Engineer: The target is the cobalamin biosynthesis protein CbiX from Oceanospirillum.

Target sequence: MQQQKKVLVLLAHGSRDPRWQEPFHQLTQQITESQNNPVYLAFMELCSPSLEEVVAQVDSQQYQQLEIIPLFFSAGRHLRHDVPQQIEELARKYPQLSIHLQGPIGLHPKMTQTLTELIQDM

Starting nanobody, numbered sequentially along the chain: QVQLAESGGGLVQAGGSLRLSCAASGRTSSLNSMGWFRQAPGKERDFVAGINLKDGSTYYADSVKGRFTITRDNYKNTLYLQMDSLKPEDTAVYYCKGNSVTIYGPPPDSVWGQGTLVTVSS

Backbone model:
């Protein structure tokens, strides 16, 4: 069985201000360098690319799994409603993909541990 | 858990037809879509056709449009691929895949069948 091809999408809120976006582009580059999977950055609103635009750019006929990683501390209205709706439409348009929307990365236990350690040093 | 079993492969002459079956068992309600992929010798696994299990929408790779038809039988939990006007370049191992959408849950398992060989002679 050949290994399933996966693509990772980092999902950030977005801003019209390029200075707001820049740290996310730098983070995406760092994560890409630590991965064998392709890594893309998408924004929920206010700037390009959107999640749908990123998935359209990916050669989805070669990939079997889409992992969406929200770069948030908590799930707000967008993550509880808008993004799940977008995912249902993507699943219809790209029936070859399994799609996984992960919980916000800020709720991951390792994130809590890291923040605890950083704040201890302050 | 979902289990997939393909059948119906074989040797067929160019211009001929063949029908593949994929029997699904287990927790098949967890699937959002199903599809067929194929892998020719020395090549990567390519998407062939897919069907959304919620609304019945079908999707085809350009190379098979008009020649292949994907259908399902909900009572038997079986996916079919009718392959007409077969060409030597359709020679490949054909795999059935089940796809899921997981929102804020554990990562979805990839669900693949074992594959069935189709050989199209000229």
């Amino acid at each position: 069985m050949q290994q399933q091809k996966k693509v990772l999408v980092l999902l950030a809120h977005g801003s019209r201000d390029p200075r707001w976006q820049e740290p996310f582009h730098q983070l995406t580059q760092q994560i890409t360098e630590s991965q064998n999977n392709p890594v893309y950055l998408a924004f929920m609103e206010l700037c390009s690319p959107s999640l749908e635009e990123v998935v359209a750019q990916v050669d989805s006929q070669q990939y079997q799994q889409l992992e969406i990683i929200p770069l948030f501390f908590s799930a707000g209205r967008h993550l509880r409603h808008d993004v799940p709706q977008q995912i249902e439409e993507l699943a219809r348009k790209y029936p070859q993909l399994s799609i996984h929307l992960q919980g916000p990365i800020g709720l991951h236990p390792k994130m809590t541990q890291t923040l605890t350690e950083l704040i201890q040093d302050m | 858990q979902v289990q997939l079993a393909e059948s119906g492969g074989g040797l067929v002459q160019a211009g001929g037809s063949l029908r593949l079956s994929c029997a699904a068992s287990g927790r098949t309600s967890s699937l959002n879509s199903m599809g067929w992929f194929r892998q020719a010798p020395g090549k990567e696994r390519d998407f062939v056709a897919g069907i959304n299990l919620k609304d019945g929408s079908t999707y085809y790779a350009d190379s098979v449009k008009g020649r292949f038809t994907i259908t399902r039988d909900n009572y038997k939990n079986t996916l079919y691929l009718q392959m007409d006007s077969l060409k030597p370049e359709d020679t490949a191992v054909y795999y059935c895949k089940g796809n899921s959408v997981t929102i804020y849950g554990p990562p979805p398992d990839s669900v693949w069948g074992q594959g069935t060989l189709v050989t199209v002679s000229s």

Analyst: The structures and binding effects here are model predictions, so experiments might show something different.

Engineer: Should S100Y, in the binder's CDR3, be considered a gain-of-binding variant?

Analyst: Yes, it is predicted to gain binding and becomes the incumbent. Like serine, tyrosine hydrogen-bonds through its backbone to target S98 and I99. Elsewhere, binder I103 gains packing on target I87 and binder F47 a backbone bond to target Q61, while some other contacts go. The ring has no clear partner, so its benefit may be indirect.

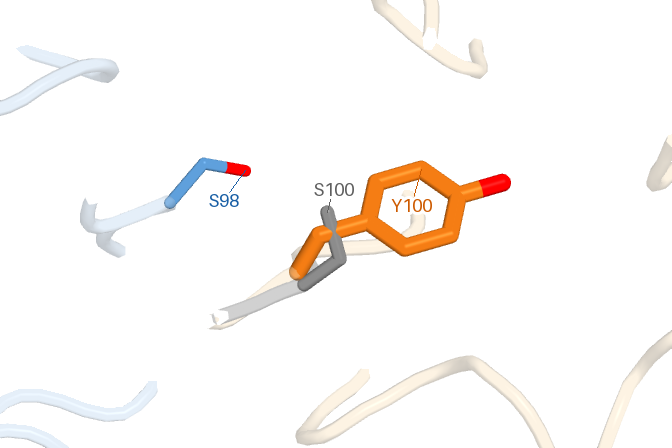
S100Y near target S98, with the old side chain gray, the new one orange and target residues blue. Only one of the repeated predictions is pictured each time, with dashes for its possible hydrogen bonds; the description keeps to bonds found in a majority of the models.

Engineer: Evaluate the effect of S110A, also in CDR3, on affinity.

Analyst: There is no discernible effect on predicted affinity, so the incumbent stays. Serine hydrogen-bonds to target Q4, whereas alanine has no hydroxyl and only grazes it. That exposed bond seems to be worth little, perhaps because water can replace it.

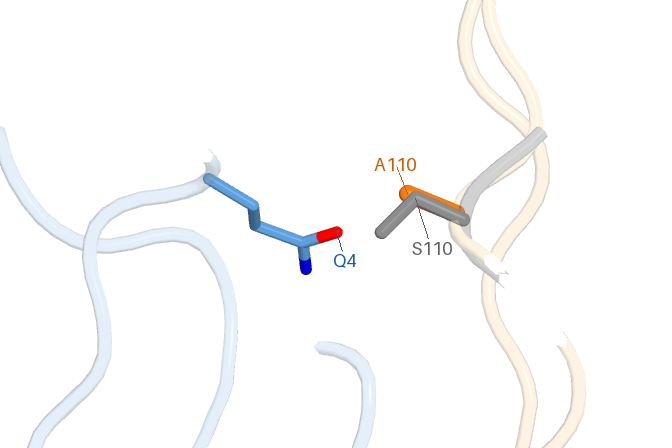
S110A beside target Q4.

Engineer: What's the binding verdict on N32K in CDR1?

Analyst: Unfavorable: much weaker predicted binding. Asparagine only brushes target A91, and lysine only brushes target E88, forming no salt bridge despite the opposite charges. Binder F47 also loses its backbone bond to target Q61. These small changes don't explain so large a drop.

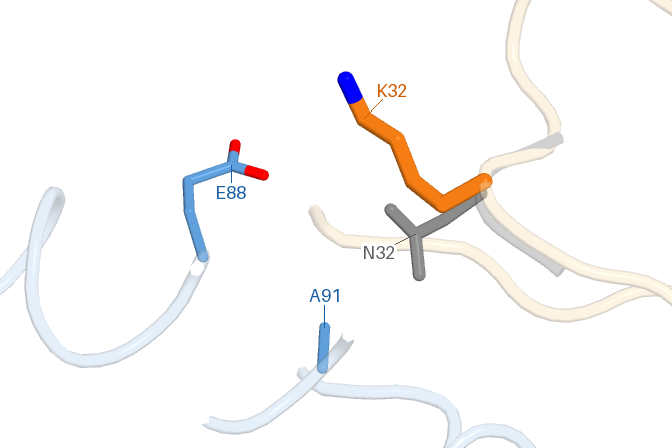
N32K with target E88 and A91.

Engineer: Is the V101L variant, in CDR3, a stronger binder?

Analyst: No, it is predicted to be weaker. Valine sits lightly against target I87, A91 and I99, while the longer leucine packs against E88, A91 and I99. But binder I103 loses target I87, and binder F47 loses target Q61. The extra bulk may gain local contact by unseating the binder elsewhere.

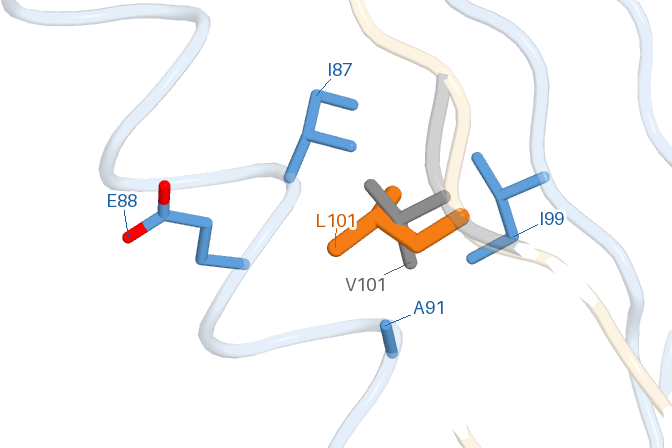
V101L among target I87, E88, A91 and I99.

Engineer: How would T102P, in CDR3, change the binder's engagement with the target?

Analyst: It greatly weakens predicted engagement, and no reliable bound arrangement emerges. Threonine pairs its backbone with target I99 and L101, like a neighboring strand in a sheet, and rests against target H100. Proline has no amide hydrogen to donate and restricts the backbone, which probably breaks this pairing.

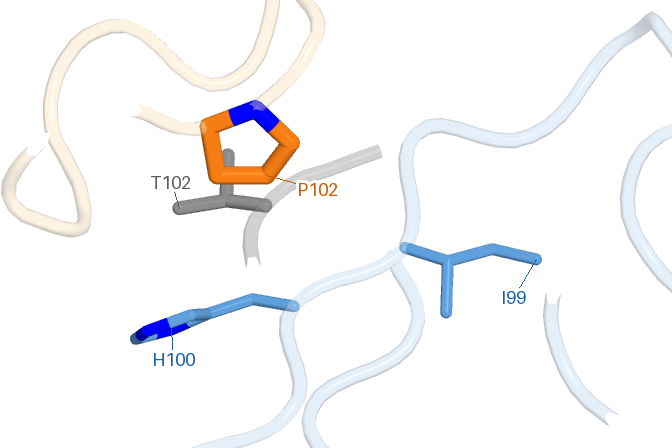
T102P laid onto the earlier design's pose, with target I99 and H100.

Engineer: Does Y100E count as a gain-of-binding variant?

Analyst: No, it is predicted to lose a great deal of binding. Glutamate keeps the backbone pairing with target I99 but drops the bond to S98. Binder F47 also comes away from target Q61, and binder W112 from target Q64. A negative charge with no partner may be costly beside the paired strands.

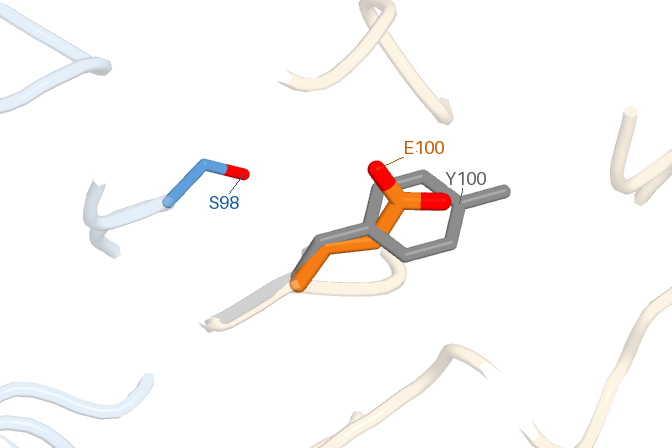
Y100E near target S98.

Engineer: What does I103Y, in CDR3, do to affinity?

Analyst: Predicted affinity increases, making S100Y+I103Y the incumbent. Tyrosine packs against the same target residues as isoleucine, P84, I87 and L101, and its broad ring plausibly covers that hydrophobic patch better. The gain comes even though binder T102 loses packing on target H100 and binder Y104 loses its bond to the backbone of target L79.

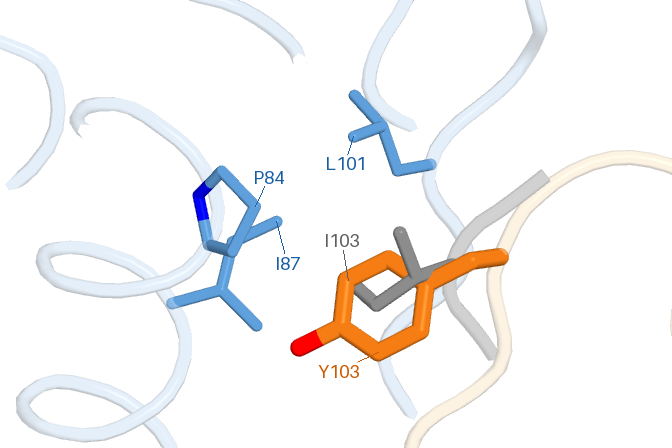
I103Y against target P84, I87 and L101.

Engineer: What's the verdict on N32S+Y103L+G105R, spanning CDR1 and CDR3?

Analyst: Unfavorable: predicted binding is far weaker, with no trustworthy placement on the target. The candidate shortens a residue near target A91, removes the ring from the hydrophobic patch, and replaces a glycine whose backbone bonds to target H100. Arginine might crowd that turn, but the three swaps can't be judged separately.

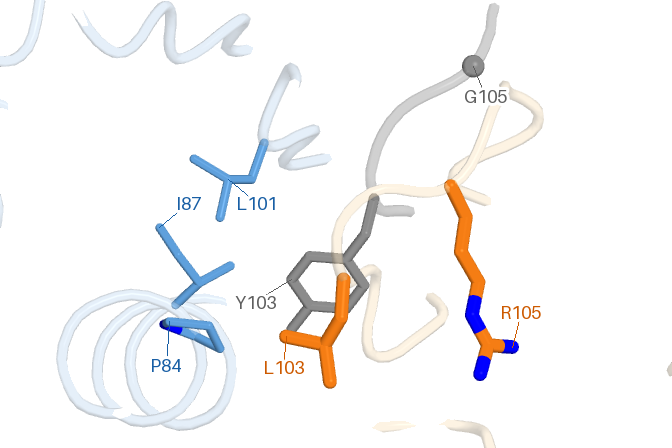
The Y103L and G105R swaps, with target P84, I87 and L101.

Engineer: Does N99R+V101T+T102Q, all in CDR3, make a stronger binder?

Analyst: No, it is predicted to be much weaker, again without a dependable pose. In the incumbent, binder N99 bonds to target P95 and S98, binder V101 lies by nonpolar side chains, and binder T102 pairs with the target strand. Longer side chains at 99 and 102, or a hydroxyl at 101, could each disturb that fit.

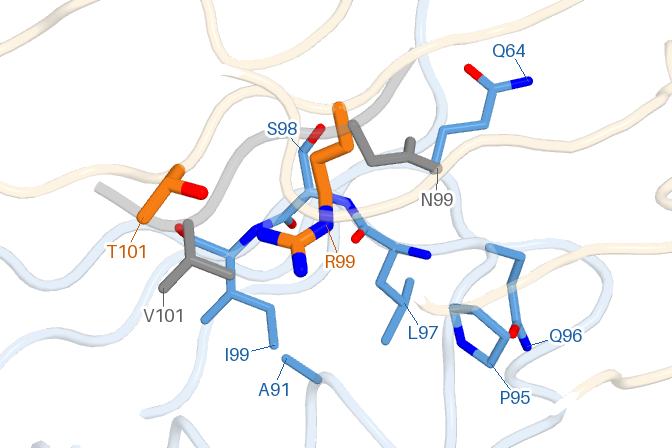
N99R and V101T laid onto the earlier design's pose, with target Q64, A91 and P95 through I99.

Engineer: How would S110D change engagement?

Analyst: It leaves predicted engagement about the same, and the incumbent stands. Aspartate keeps the hydrogen bond to target Q4, packs against it and adds a bond to target S98. Binder K97 also regains a bond to the backbone of target Q96. The cost of stripping water from a carboxylate may cancel those additions.

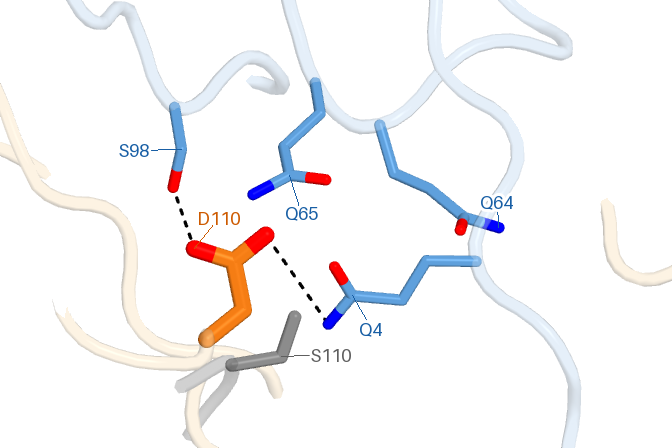
S110D with target Q4, Q64, Q65 and S98.

Engineer: Should S33G+N99S+S110D, in CDR1 and CDR3, be considered a gain-of-binding variant?

Analyst: Yes, it gains predicted binding, and these swaps join S100Y+I103Y in the incumbent. Glycine gives up serine's hydrogen bond and most of its contact with target P95. Binder S99 still bonds to the P95 backbone and packs on target S98, whose hydrogen bond now goes to binder D110. That aspartate also rests on target Q4 and Q65.

Elsewhere, binder Y59 gains target Y94, while binder Y103 loses target I87. Smaller side chains may let the binder settle closer, but this candidate doesn't isolate any swap.

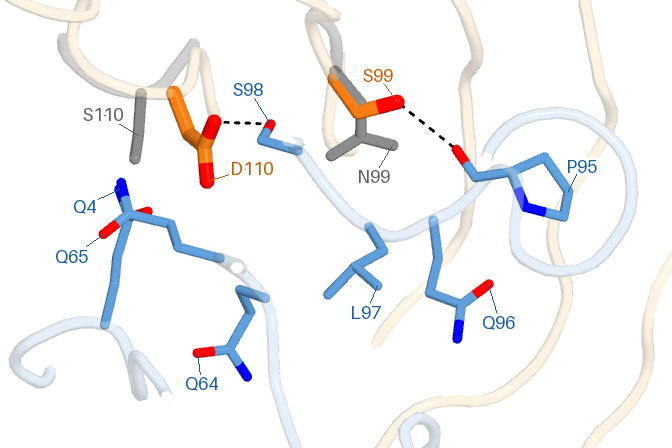
N99S and S110D with target Q4, Q64, Q65 and P95 through S98.

Engineer: Evaluate K54N+Y100E+Y103S, in CDR2 and CDR3, for its effect on affinity.

Analyst: Predicted affinity decreases sharply. Binder position 54 has no lasting target contact either way. Serine at 103 gives up the ring's packing on target P84 and L101, and glutamate at 100 was already harmful alone. Here it keeps its backbone bonds to target S98 and I99, so preserving those isn't enough. Both tyrosine replacements may contribute.

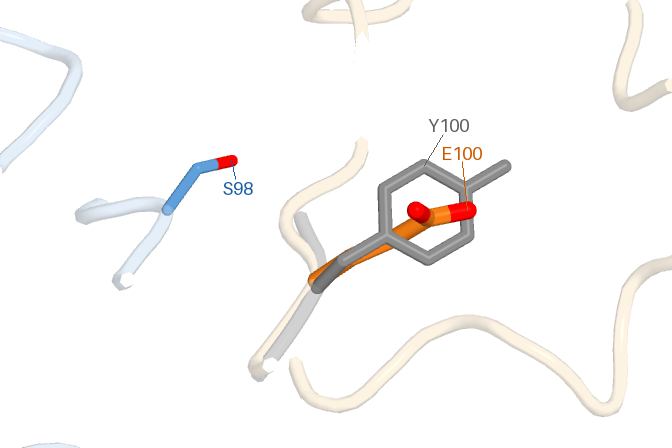
The Y100E swap of this candidate, near target S98.

Engineer: What's the binding verdict on T102D?

Analyst: Unfavorable: weaker predicted binding. Aspartate retains the backbone pairing with target I99 and L101, but only packs against target H100, where threonine hydrogen-bonds. Binder N52 also loses packing on target R92. Threonine's branched side chain favors an extended strand more than aspartate's does, which may add to the difference.

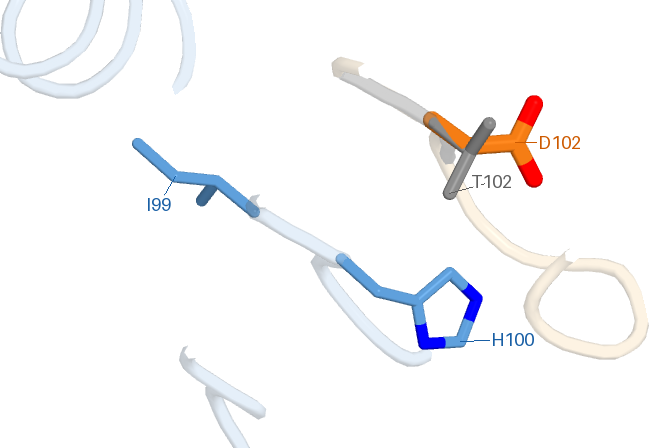
T102D with target I99 and H100.

Engineer: Is K97V, at the base of CDR3, a stronger binder?

Analyst: No, it is predicted to be far weaker. Lysine reaches the backbones of target Q64 and Q96 with its amino group and packs along Q64. Valine is short and nonpolar, and holds no stable contact. The binder shifts, with its F37 leaving target Q64 and its N52 leaving target A91 and R92. The lysine appears to anchor the whole pose.

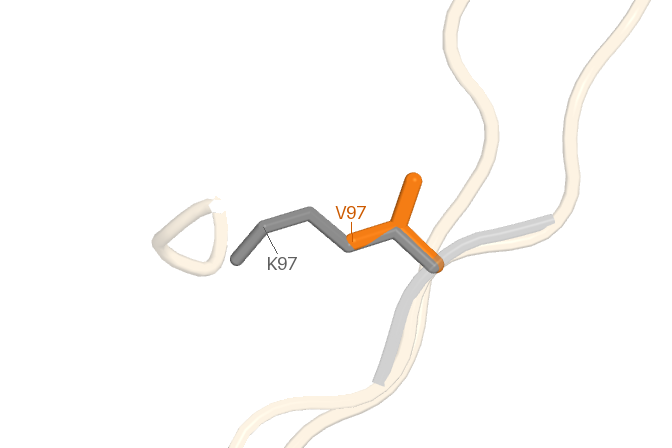
K97V with the old binder laid onto the new pose, and no target residue close enough to draw.

Engineer: How would Y100S+Y104G+D110N, all in CDR3, alter engagement?

Analyst: It weakens predicted engagement. Binder positions 100 and 104 keep their backbone pairing, but glycine loses the ring's packing on target Q102 and G103. Asparagine at 110 bonds to target Q65 and S98, while binder D55 loses its salt bridge to target R92. Undoing the helpful S100Y probably costs something, though the shares are unresolved.

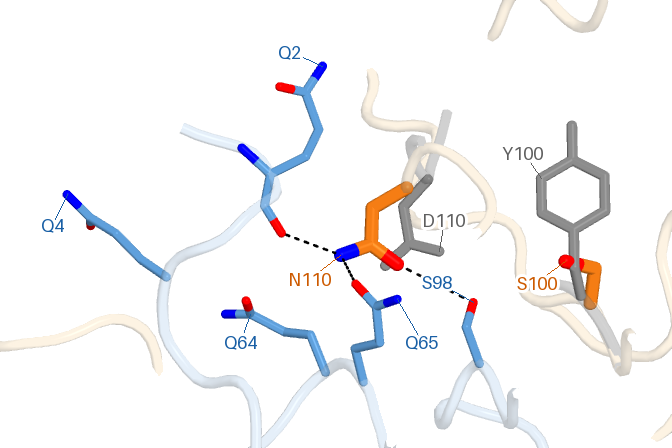
D110N and Y100S with target Q2, Q4, Q64, Q65 and S98.

Engineer: Is restoring the original residue with S99N a gain-of-binding swap?

Analyst: No, it loses predicted binding. Both residues bond to the backbone of target P95, but serine packs on S98, whereas asparagine leans on Q96 and L97. This isolates one part of the earlier triple swap: alongside binder G33 and D110, serine is preferred, perhaps because it fits the space more easily.

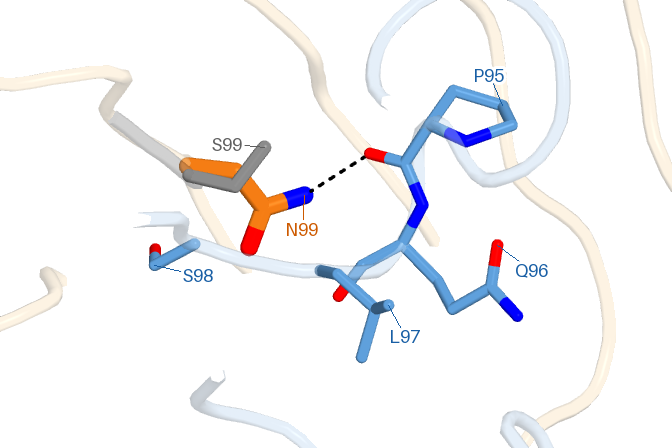
S99N beside target P95, Q96, L97 and S98.

Engineer: What effect does V101F+Y103F+D110N have on affinity?

Analyst: Predicted affinity falls steeply, and the bound pose becomes uncertain. The candidate enlarges the valine near target I87, A91 and I99, removes the hydroxyl from the ring on target P84, and neutralizes the aspartate by target S98. Since leucine at binder 101 already hurts, crowding by phenylalanine is a reasonable suspect, though the other swaps aren't cleared.

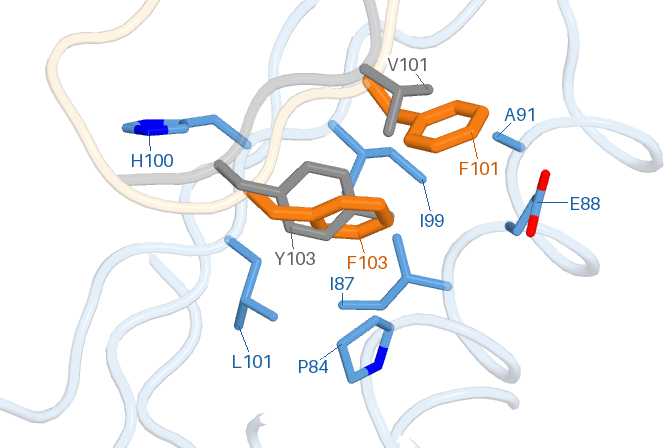
Y103F and V101F with target P84, I87, E88, A91 and I99 through L101.

Engineer: What's the verdict on D55W in CDR2?

Analyst: Indifferent: no real change in predicted binding, so the incumbent stays. Aspartate packs against target R92 and forms a salt bridge with it. Tryptophan keeps only the packing, while binder S57 gains a bond to the R92 backbone. That bond and the ring's contact may offset the lost charge pair.

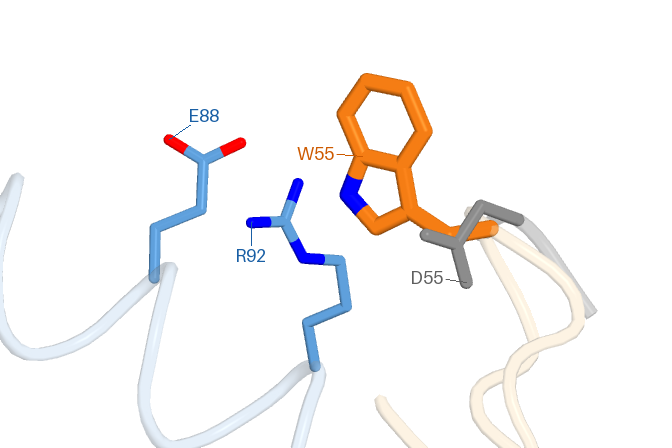
D55W with target E88 and R92.

Engineer: Which design comes out best overall?

Analyst: The one carrying S33G+N99S+S100Y+I103Y+S110D. It is predicted to bind far better than the start, with a confidently modelled interface.

Final sequence: QVQLAESGGGLVQAGGSLRLSCAASGRTSSLNGMGWFRQAPGKERDFVAGINLKDGSTYYADSVKGRFTITRDNYKNTLYLQMDSLKPEDTAVYYCKGSYVTYYGPPPDDVWGQGTLVTVSS

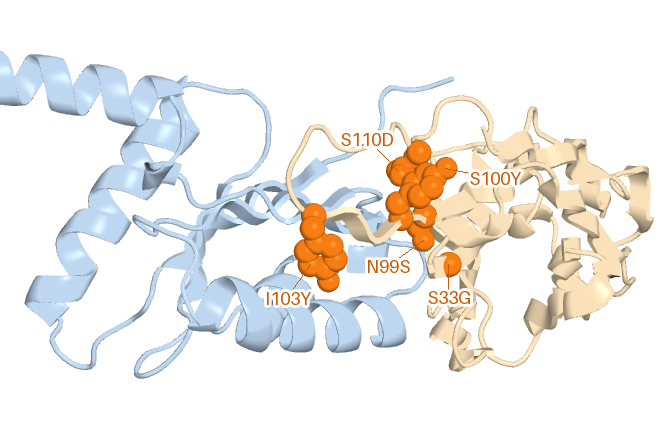
The final complex, with the target pale blue, the binder pale orange and the side chains that differ from the start as orange spheres.

Engineer: What does this target want from a binder?

Analyst: The predictions favor a CDR3 that pairs its backbone with target S98 through L101, using binder positions 100, 102 and 104. They prefer tyrosine at 100, threonine at 102 to bond with target H100, and tyrosine at 103 over target P84 and L101. Binder K97 supplies a long donor for the backbones of target Q64 and Q96. Small residues suit the positions between: serine at 99, in the company of G33 and D110, and valine at 101.

Around that core, binder F37, F47, Y59 and W112 pack on a glutamine-rich target surface, and binder E44 pairs with target K5, though none is varied here. Binder positions 55 and 110 tolerate quite different side chains. The predictions argue against proline or aspartate at 102, glutamate at 100, extra bulk at 101, lysine at 32 and valine at 97. Added contacts alone are a poor guide, since a swap can gain them locally and still weaken predicted binding.